# Tuning an antibody against a winged helix-turn-helix protein

The target is an ArnR1-like winged helix-turn-helix domain-containing protein from a Deltaproteobacteria bacterium. Its site spans helices and neighboring strands, where acidic residues border a hydrophobic patch.

Target sequence: MGTDIHAARRGLLKFIAKQGGSIPMRELHTHSLVFYQAGHQAFSQIMEGLVADALVAFDEGVFLLTDKGRAALDREEGEER

Starting antibody Fv: VH: QVQLQHSGGGLEQPGGSLRISCAASGFTVRDYAMSWVRQAPGKGLQWVSTIRLIAGKTHYADSVRGRFTVSRDTSKNMVYLQMNSLRVEDTALYYCVKHQFLREFWGQGTLVTVSS VL: DIQMTQSPATLSVSPGETVTLSCRASQSIDDRVAWYRHKAGQAPMILVSGLFGRLSGAPARFSGSGYGTEFTLTITSLQSEDFAVYYCLQFGQYPYTFGQGTKVEVK

Predicted complex (target, then binder):
Amino acid sequence: MGTDIHAARRGLLKFIAKQGGSIPMRELHTHSLVFYQAGHQAFSQIMEGLVADALVAFDEGVFLLTDKGRAALDREEGEER
Amino acid sequence: QVQLQHSGGGLEQPGGSLRISCAASGFTVRDYAMSWVRQAPGKGLQWVSTIRLIAGKTHYADSVRGRFTVSRDTSKNMVYLQMNSLRVEDTALYYCVKHQFLREFWGQGTLVTVSS
Amino acid sequence: DIQMTQSPATLSVSPGETVTLSCRASQSIDDRVAWYRHKAGQAPMILVSGLFGRLSGAPARFSGSGYGTEFTLTITSLQSEDFAVYYCLQFGQYPYTFGQGTKVEVK
């Protein structure tokens, strides 16, 4: 089975939130590879998308969850309402 | 679509002041680190200044520290470089740069000329 | 401040050749180097970074290597748009500093 990019994208965003909204790139990359089999290329494409959508910020090698990113996670959890 | 539009360049005398601007569209300036990079005629690239996302900390090249101030205006979605006590060696094409994870977006540059 | 020294200053080559450009930092910057191509009349383009690898939109013929103080940019099969000036940048500590550039020109 190939990498499920949509699951990895959601999972990486959620994992940043679980880390208190901040995580070094190397740690997130390791998590991506281990839990989603999303290696360098897939990880880079996912994170570029999250940063371009302003759901995540990237600064000095660290990914940061934005207010927009947190709102997007809250919206997903509330879909059953 | 990300766009960076320059304005405010021109001719000034040594000791004068000038503010150059970078108007952003397609993104919110406070969400990304923004830099100024310049190139003097016949010279290489020189990093000038960065205003960072986190707390908006500012950083400067030694040659401009104390004379130049980088800032942003979120309501107008602008990045500014206030240049005071201008010197002839500040003559350059000034680029505004948006830093994204795997991309950088560069404006077209604005020319600042400092001469008597 | 960290000084970045590029070599050679000028490189004369033919299209299709493979070239290697060098950059040396005056102190360790770990992997925090970036390489730019600057073609006359255009804004500089970031190509590769030690931290990220190849940047989005950079052609696959560009690759970077090095850690600490010694860094290289390799360009395989030079294309017409690759005849330009190349800069290395250290972003390991402020102030960020560029090398003086390497001009790659047609033999």
């Amino acid at each position: 089975m190939g990498t499920d990019i949509h699951a990895a994208r959601r999972g990486l965003l959620k994992f940043i939130a679980k880390q208190g909204g901040s995580i070094p790139m190397r740690e997130l990359h390791t998590h991506s590879l281990v839990f989603y089999q999303a290696g360098h290329q897939a990880f880079s494409q996912i994170m570029e998308g999250l940063v371009a959508d302003a759901l995540v910020a990237f600064d000095e090698g660290v990914f940061l969850l934005t207010d927009k990113g947190r709102a997007a996670l809250d919206r997903e959890e509330g879909e059953e309402r | 679509q990300v766009q960076l539009q320059h304005s405010g360049g021109g001719l000034e005398q040594p000791g004068g002041s000038l503010r150059i601007s970078c108007a952003a569209s397609g993104f919110t300036v406070r969400d990304y680190a923004m830099s100024w990079v310049r190139q003097a005629p016949g010279k290489g690239l020189q990093w000038v200044s960065t205003i960072r996302l986190i707390a908006g900390k500012t950083h400067y090249a030694d040659s401009v520290r104390g004379r130049f101030t980088v800032s942003r205006d979120t309501s107008k979605n602008m990045v500014y470089l206030q240049m005071n006590s201008l010197r002839v060696e500040d003559t350059a094409l000034y680029y505004c740069v948006k830093h994204q994870f795997l991309r950088e977006f560069w404006g077209q540059g604005t020319l600042v000329t400092v001469s008597s | 401040d960290i000084q970045m020294t590029q070599s050679p200053a000028t490189l004369s080559v033919s299209p299709g050749e493979t070239v290697t450009l060098s950059c040396r930092a005056s102190q360790s910057i770990d992997d925090r180097v970036a390489w730019y191509r600057h073609k006359a009349g255009q804004a500089p383009m970031i190509l590769v970074s030690g931290l990220f690898g190849r940047l989005s939109g950079a052609p696959a013929r560009f690759s970077g290597s090095g850690y600490g103080t010694e860094f290289t940019l390799t360009i395989t099969s030079l294309q017409s748009e690759d005849f330009a000036v190349y800069y290395c940048l250290q972003f390991g500590q402020y102030p960020y500093t560029f090398g003086q550039g390497t001009k790659v020109e047609v033999k």

All structures and binding outcomes here are computed, and none has been tested by experiment. Residues are numbered sequentially along each chain. Each step alters the incumbent, the best design so far.

## Step 1

Q: Is heavy-chain L53V a predicted upgrade over the starting design?

A: Yes, it is an upgrade and becomes the incumbent. In CDR-H2, leucine rests against target A57. Valine keeps that contact and adds packing and a backbone hydrogen bond with target D59. The shorter side chain may let the loop approach the strand more closely.

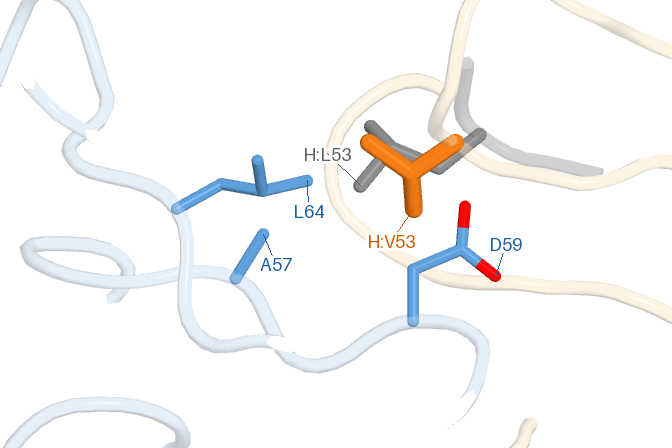
Heavy-chain L53V, with the old side chain gray, the new one orange, and target A57, D59 and L64 blue. Dashes in these pictures mark polar contacts in a single prediction; the text counts only contacts that most of the models share.

## Step 2

Q: If we make heavy-chain F101K, do we lose predicted affinity?

A: Yes, it falls sharply, and the incumbent stays. This CDR-H3 ring sits among target M25, M47, V51, F58 and F63. With lysine, the complex cannot be modelled reliably, probably because a charged group suits this hydrophobic patch poorly.

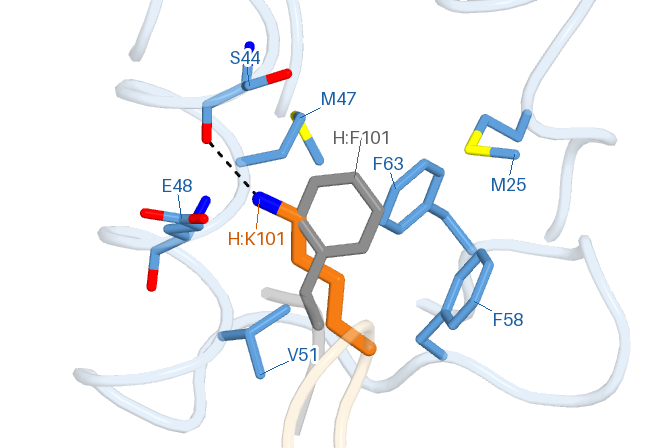
Heavy-chain F101K with target M25, M47, V51, F58 and F63.

## Step 3

Q: Does the heavy-chain D31L, L102G and R103S variant enhance modelled binding?

A: No, it reduces it greatly and is dropped. Position 31 in CDR-H1 still touches target A54. In CDR-H3, L102 lies against target S44 and E48, and R103 forms a salt bridge with E48. Glycine only grazes that glutamate, and serine has no lasting contact. The looser hold on E48 is a likely cause, though no substitution is isolated.

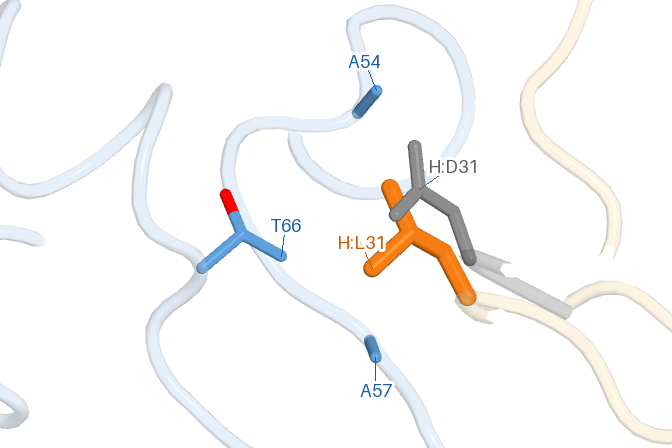
Heavy-chain D31L with target A54, A57 and T66.

## Step 4

Q: True or false: heavy-chain Q100I with R103N strengthens predicted binding.

A: False; it gets much weaker, and the incumbent stays. In CDR-H3, Q100 hydrogen-bonds to target E48 while R103 pairs with its charge. The variant has no dependable pose, plausibly because the isoleucine side chain cannot hydrogen-bond and asparagine is neutral.

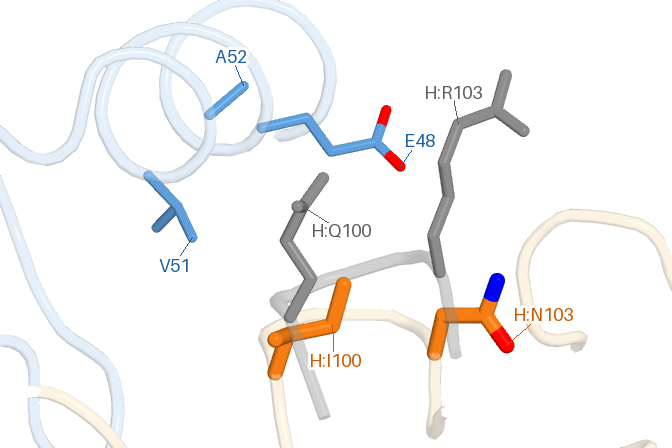
Heavy-chain Q100I and R103N with target E48, V51 and A52.

## Step 5

Q: Is heavy-chain Q100F with R103G a predicted upgrade over the incumbent?

A: No, it is a large downgrade and is discarded. The same two polar partners of target E48 are removed, and the placement is again uncertain. An aromatic ring apparently cannot compensate.

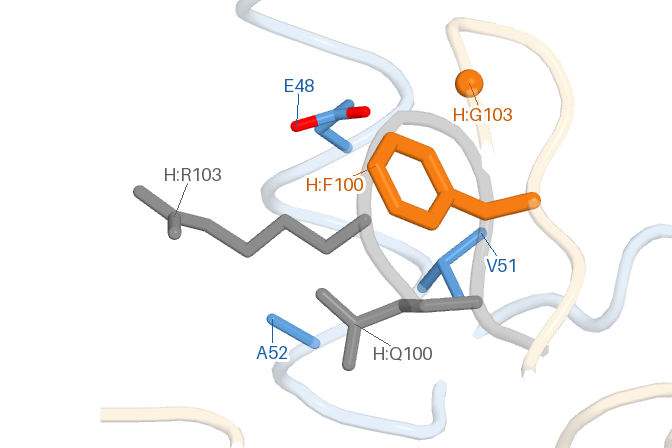
Heavy-chain Q100F and R103G with target E48, V51 and A52.

## Step 6

Q: If we combine heavy-chain R103L with light-chain L51V and Y94T, do we lose computed affinity?

A: Yes, it falls steeply, so none is kept. Light-chain position 51 still meets target M25, and position 94 still skims target E60. Target E48 gains a hydrogen bond from light-chain S56 but loses its salt bridge and its hydrogen bond from heavy-chain Q100. Those losses may outweigh the gain.

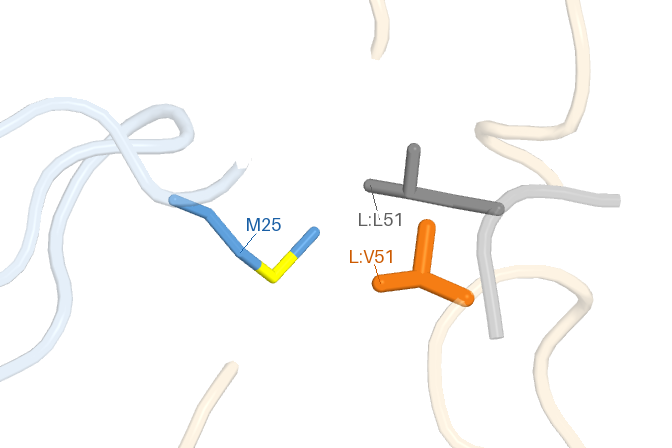
Light-chain L51V with target M25.

## Step 7

Q: Does the heavy-chain Y32W variant enhance predicted binding?

A: No, it reduces it greatly and is dropped. This CDR-H1 tyrosine hydrogen-bonds to the backbone of target V51 and A52. Tryptophan instead lies against target E48, V51 and F58, and the antibody shifts. Extra bulk seems a poor trade for the hydroxyl.

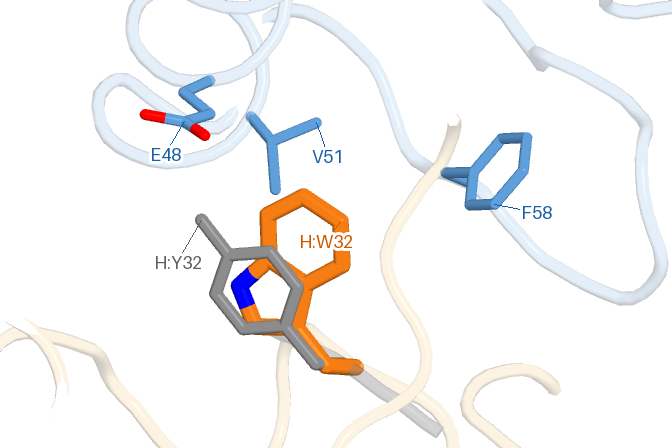
Heavy-chain Y32W with target E48, V51 and F58, the old binder laid onto the new pose.

## Step 8

Q: True or false: heavy-chain E104D with light-chain Y96R strengthens modelled binding.

A: True, it improves, and both join the incumbent. Heavy-chain position 104 has no stable contact either way. In light-chain CDR-L3, arginine replaces an unengaged tyrosine and forms a salt bridge with target E60. That pairing may explain the gain, but it is not tested alone. Heavy-chain R52 and R103 lose their bridges to target E60 and E48, respectively, so neither bridge appears indispensable.

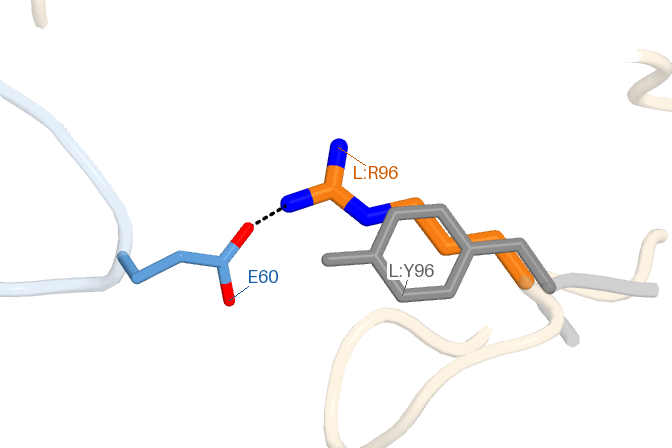
Light-chain Y96R with target E60.

## Step 9

Q: Is light-chain I29V a predicted upgrade over the incumbent?

A: No, it is a sideways move and is not kept. Neither side chain at this CDR-L1 position steadily touches the target, which may be why the lost carbon matters little.

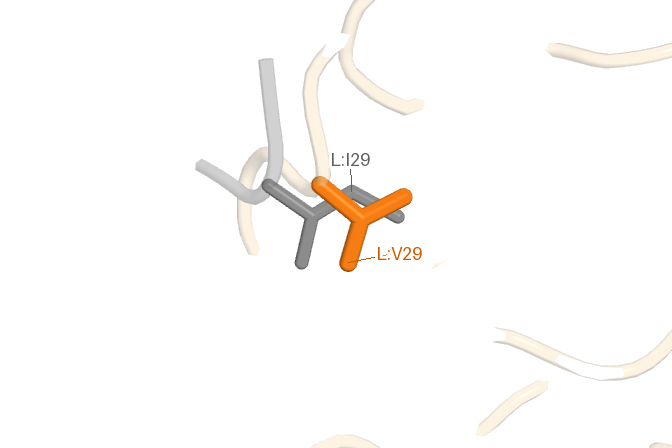
Light-chain I29V, with no target residue close enough to draw.

## Step 10

Q: If we combine heavy-chain V53H with light-chain D30S and G53P, do we lose predicted affinity?

A: No, we gain it, and all three are carried forward. The histidine trades valine's contacts with target D59 for packing against A57. The proline, in CDR-L2, reaches target H40, while light-chain position 30 remains unengaged. Heavy-chain R52 regains its bridge to target E60, and heavy-chain F101 picks up target F43. Proline may also steady its loop, but the credit cannot be divided.

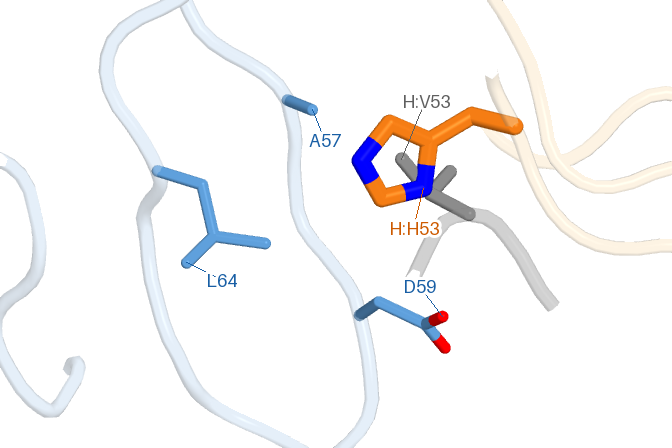
Heavy-chain V53H with target A57, D59 and L64.

## Step 11

Q: Does the light-chain R54Q variant enhance computed binding?

A: No, it is about the same, and the incumbent stays. Neither residue holds the target from this CDR-L2 position. Light-chain D31 loses its bridge to target R26, and light-chain P53 leaves target H40, at no evident cost.

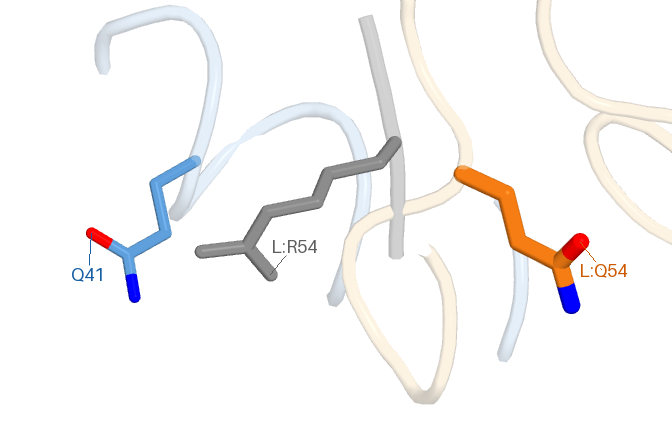
Light-chain R54Q with target Q41.

## Step 12

Q: True or false: heavy-chain D31V with light-chain F52I and G92F strengthens predicted binding.

A: False; it gets far weaker, and none is kept. In the incumbent, light-chain F52 nestles against target H29, H40 and F43, heavy-chain D31 touches target A54, and light-chain G92 brushes target E60. The variant yields no trustworthy pose. Lost aromatic packing is one possible cause.

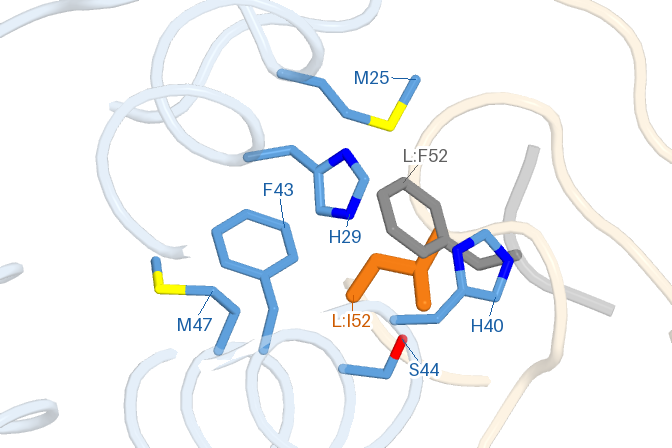
Light-chain F52I laid onto the earlier design's pose, with target residues including H29, H40 and F43.

## Step 13

Q: Is heavy-chain D31L with light-chain L51A a predicted upgrade?

A: No, it is a large downgrade and is discarded. The new leucine touches target A52 as well as A54, and the alanine turns a glancing contact with target R26 into packing. However, heavy-chain Y32 loses both hydrogen bonds to the target backbone, which may matter more than the added packing.

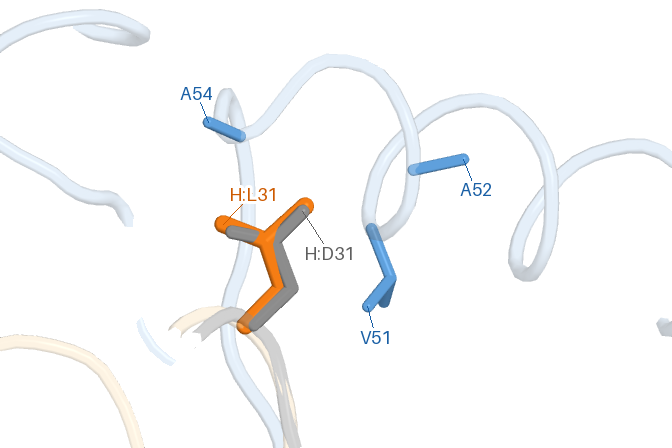
Heavy-chain D31L with target V51, A52 and A54, the old binder laid onto the new pose.

## Step 14

Q: If we make heavy-chain F101Q and light-chain L51Q, do we lose modelled affinity?

A: Yes, it falls sharply, and the incumbent stays. No reliable pose emerges. Light-chain L51 only skims target R26 and H40, so the likelier cause is a polar amide replacing the ring among target F43, M47, F58 and F63.

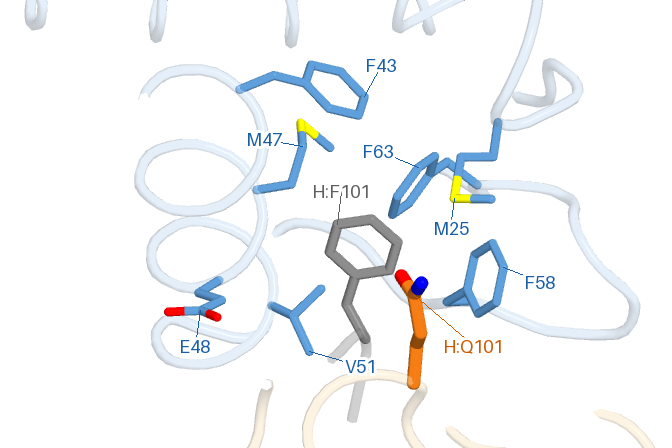
Heavy-chain F101Q with target F43, M47, F58 and F63.

## Step 15

Q: Does the light-chain L55R variant enhance predicted binding?

A: No, it is essentially unaltered, and leucine stays. This CDR-L2 leucine lies along target S44, Q45 and E48, whereas arginine makes no lasting contact. The contacts do not explain why the loss is tolerated.

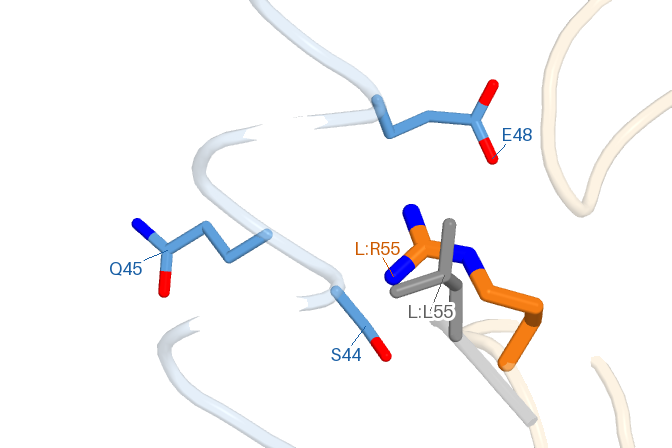
Light-chain L55R with target S44, Q45 and E48.

## Step 16

Q: True or false: light-chain G92Y strengthens computed binding.

A: False; it is essentially unchanged, and glycine stays. Both residues only graze target E60 from CDR-L3, so the ring appears to find no useful partner.

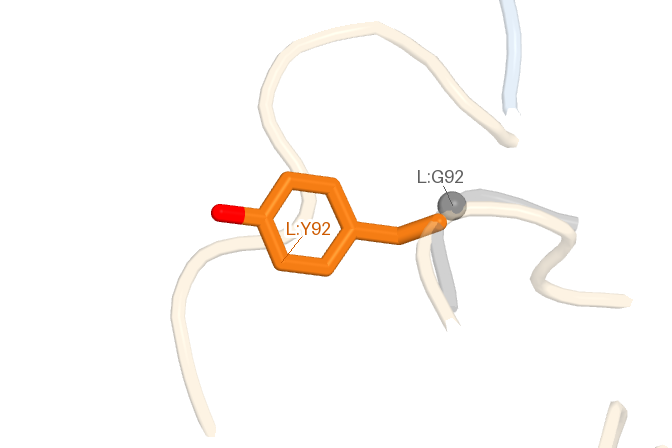
Light-chain G92Y, with no target residue close enough to draw.

## Step 17

Q: Is heavy-chain D31G with light-chain Y94F a predicted upgrade?

A: No, it is a large downgrade and is dropped. Glycine gives up target A54. Phenylalanine still meets target E60 but loses tyrosine's hydrogen bond to D59. The antibody shifts, breaking the bonds from heavy-chain Y32 to the target backbone and from heavy-chain R52 to target E60. Either substitution could be responsible.

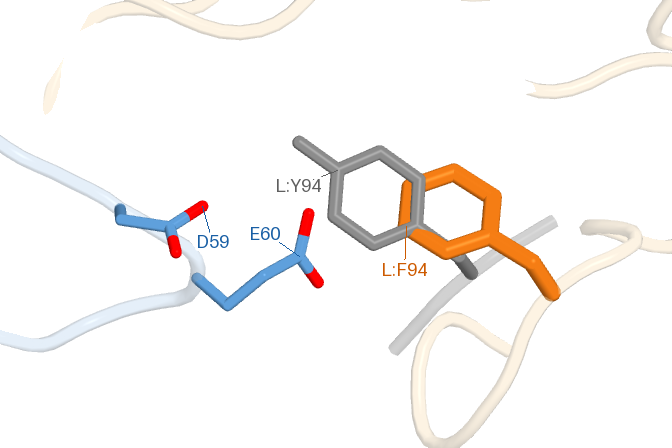
Light-chain Y94F with target D59 and E60.

## Step 18

Q: If we make heavy-chain D31T and F101G, do we lose predicted affinity?

A: Yes, it falls steeply, and neither is kept. D31 touches only target A54, while F101 occupies the hydrophobic patch. The variant cannot be placed with confidence, plausibly because glycine leaves that patch unfilled.

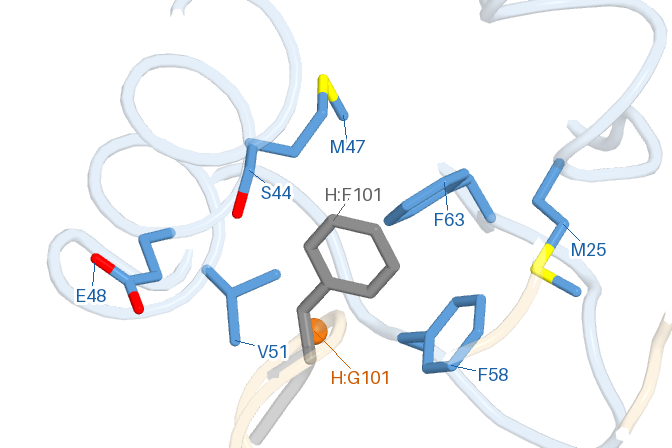
Heavy-chain F101G with target M25, M47, V51, F58 and F63.

## What this target wants from a binder

The best design carries heavy-chain L53H (by way of valine) and E104D, plus light-chain D30S, G53P and Y96R. It is predicted to bind far better than the start, with a confidently modelled interface.

Final sequence: VH: QVQLQHSGGGLEQPGGSLRISCAASGFTVRDYAMSWVRQAPGKGLQWVSTIRHIAGKTHYADSVRGRFTVSRDTSKNMVYLQMNSLRVEDTALYYCVKHQFLRDFWGQGTLVTVSS VL: DIQMTQSPATLSVSPGETVTLSCRASQSISDRVAWYRHKAGQAPMILVSGLFPRLSGAPARFSGSGYGTEFTLTITSLQSEDFAVYYCLQFGQYPRTFGQGTKVEVK

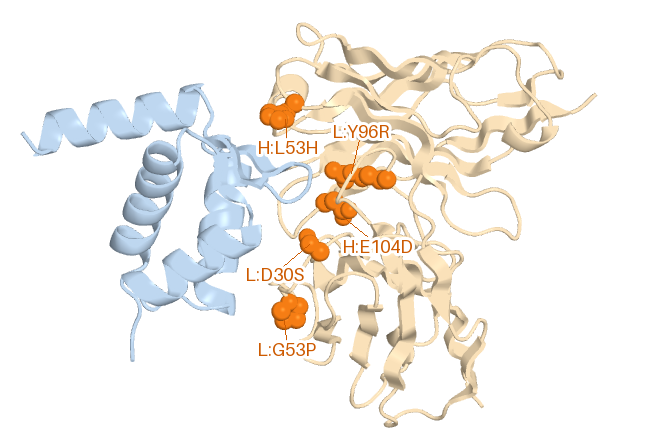
The final complex, with the target pale blue, the binder pale orange and side chains that differ from the start as orange spheres.

The predictions favor two aromatic anchors, each supported by a single substitution. Heavy-chain F101 fills the patch formed by target F43, M47, F58 and F63, and heavy-chain Y32 hydrogen-bonds to the backbone of target V51 and A52. Light-chain F52 and P53 extend the packing around target H40, though neither is tested alone.

Along the acidic border, they favor basic and hydrogen-bonding side chains. Heavy-chain Q100 and R103, with the L102 backbone, engage target E48. Heavy-chain R52 bridges target D59 and E60, while light-chain Y94 and R96 both bond to D59 in the final model.

They argue against lysine, glutamine or glycine at heavy-chain 101, tryptophan at heavy-chain 32, and stripping away the partners of target E48. Keeping heavy-chain D31 is also prudent: every variant replacing it fares far worse, although each carries other substitutions too.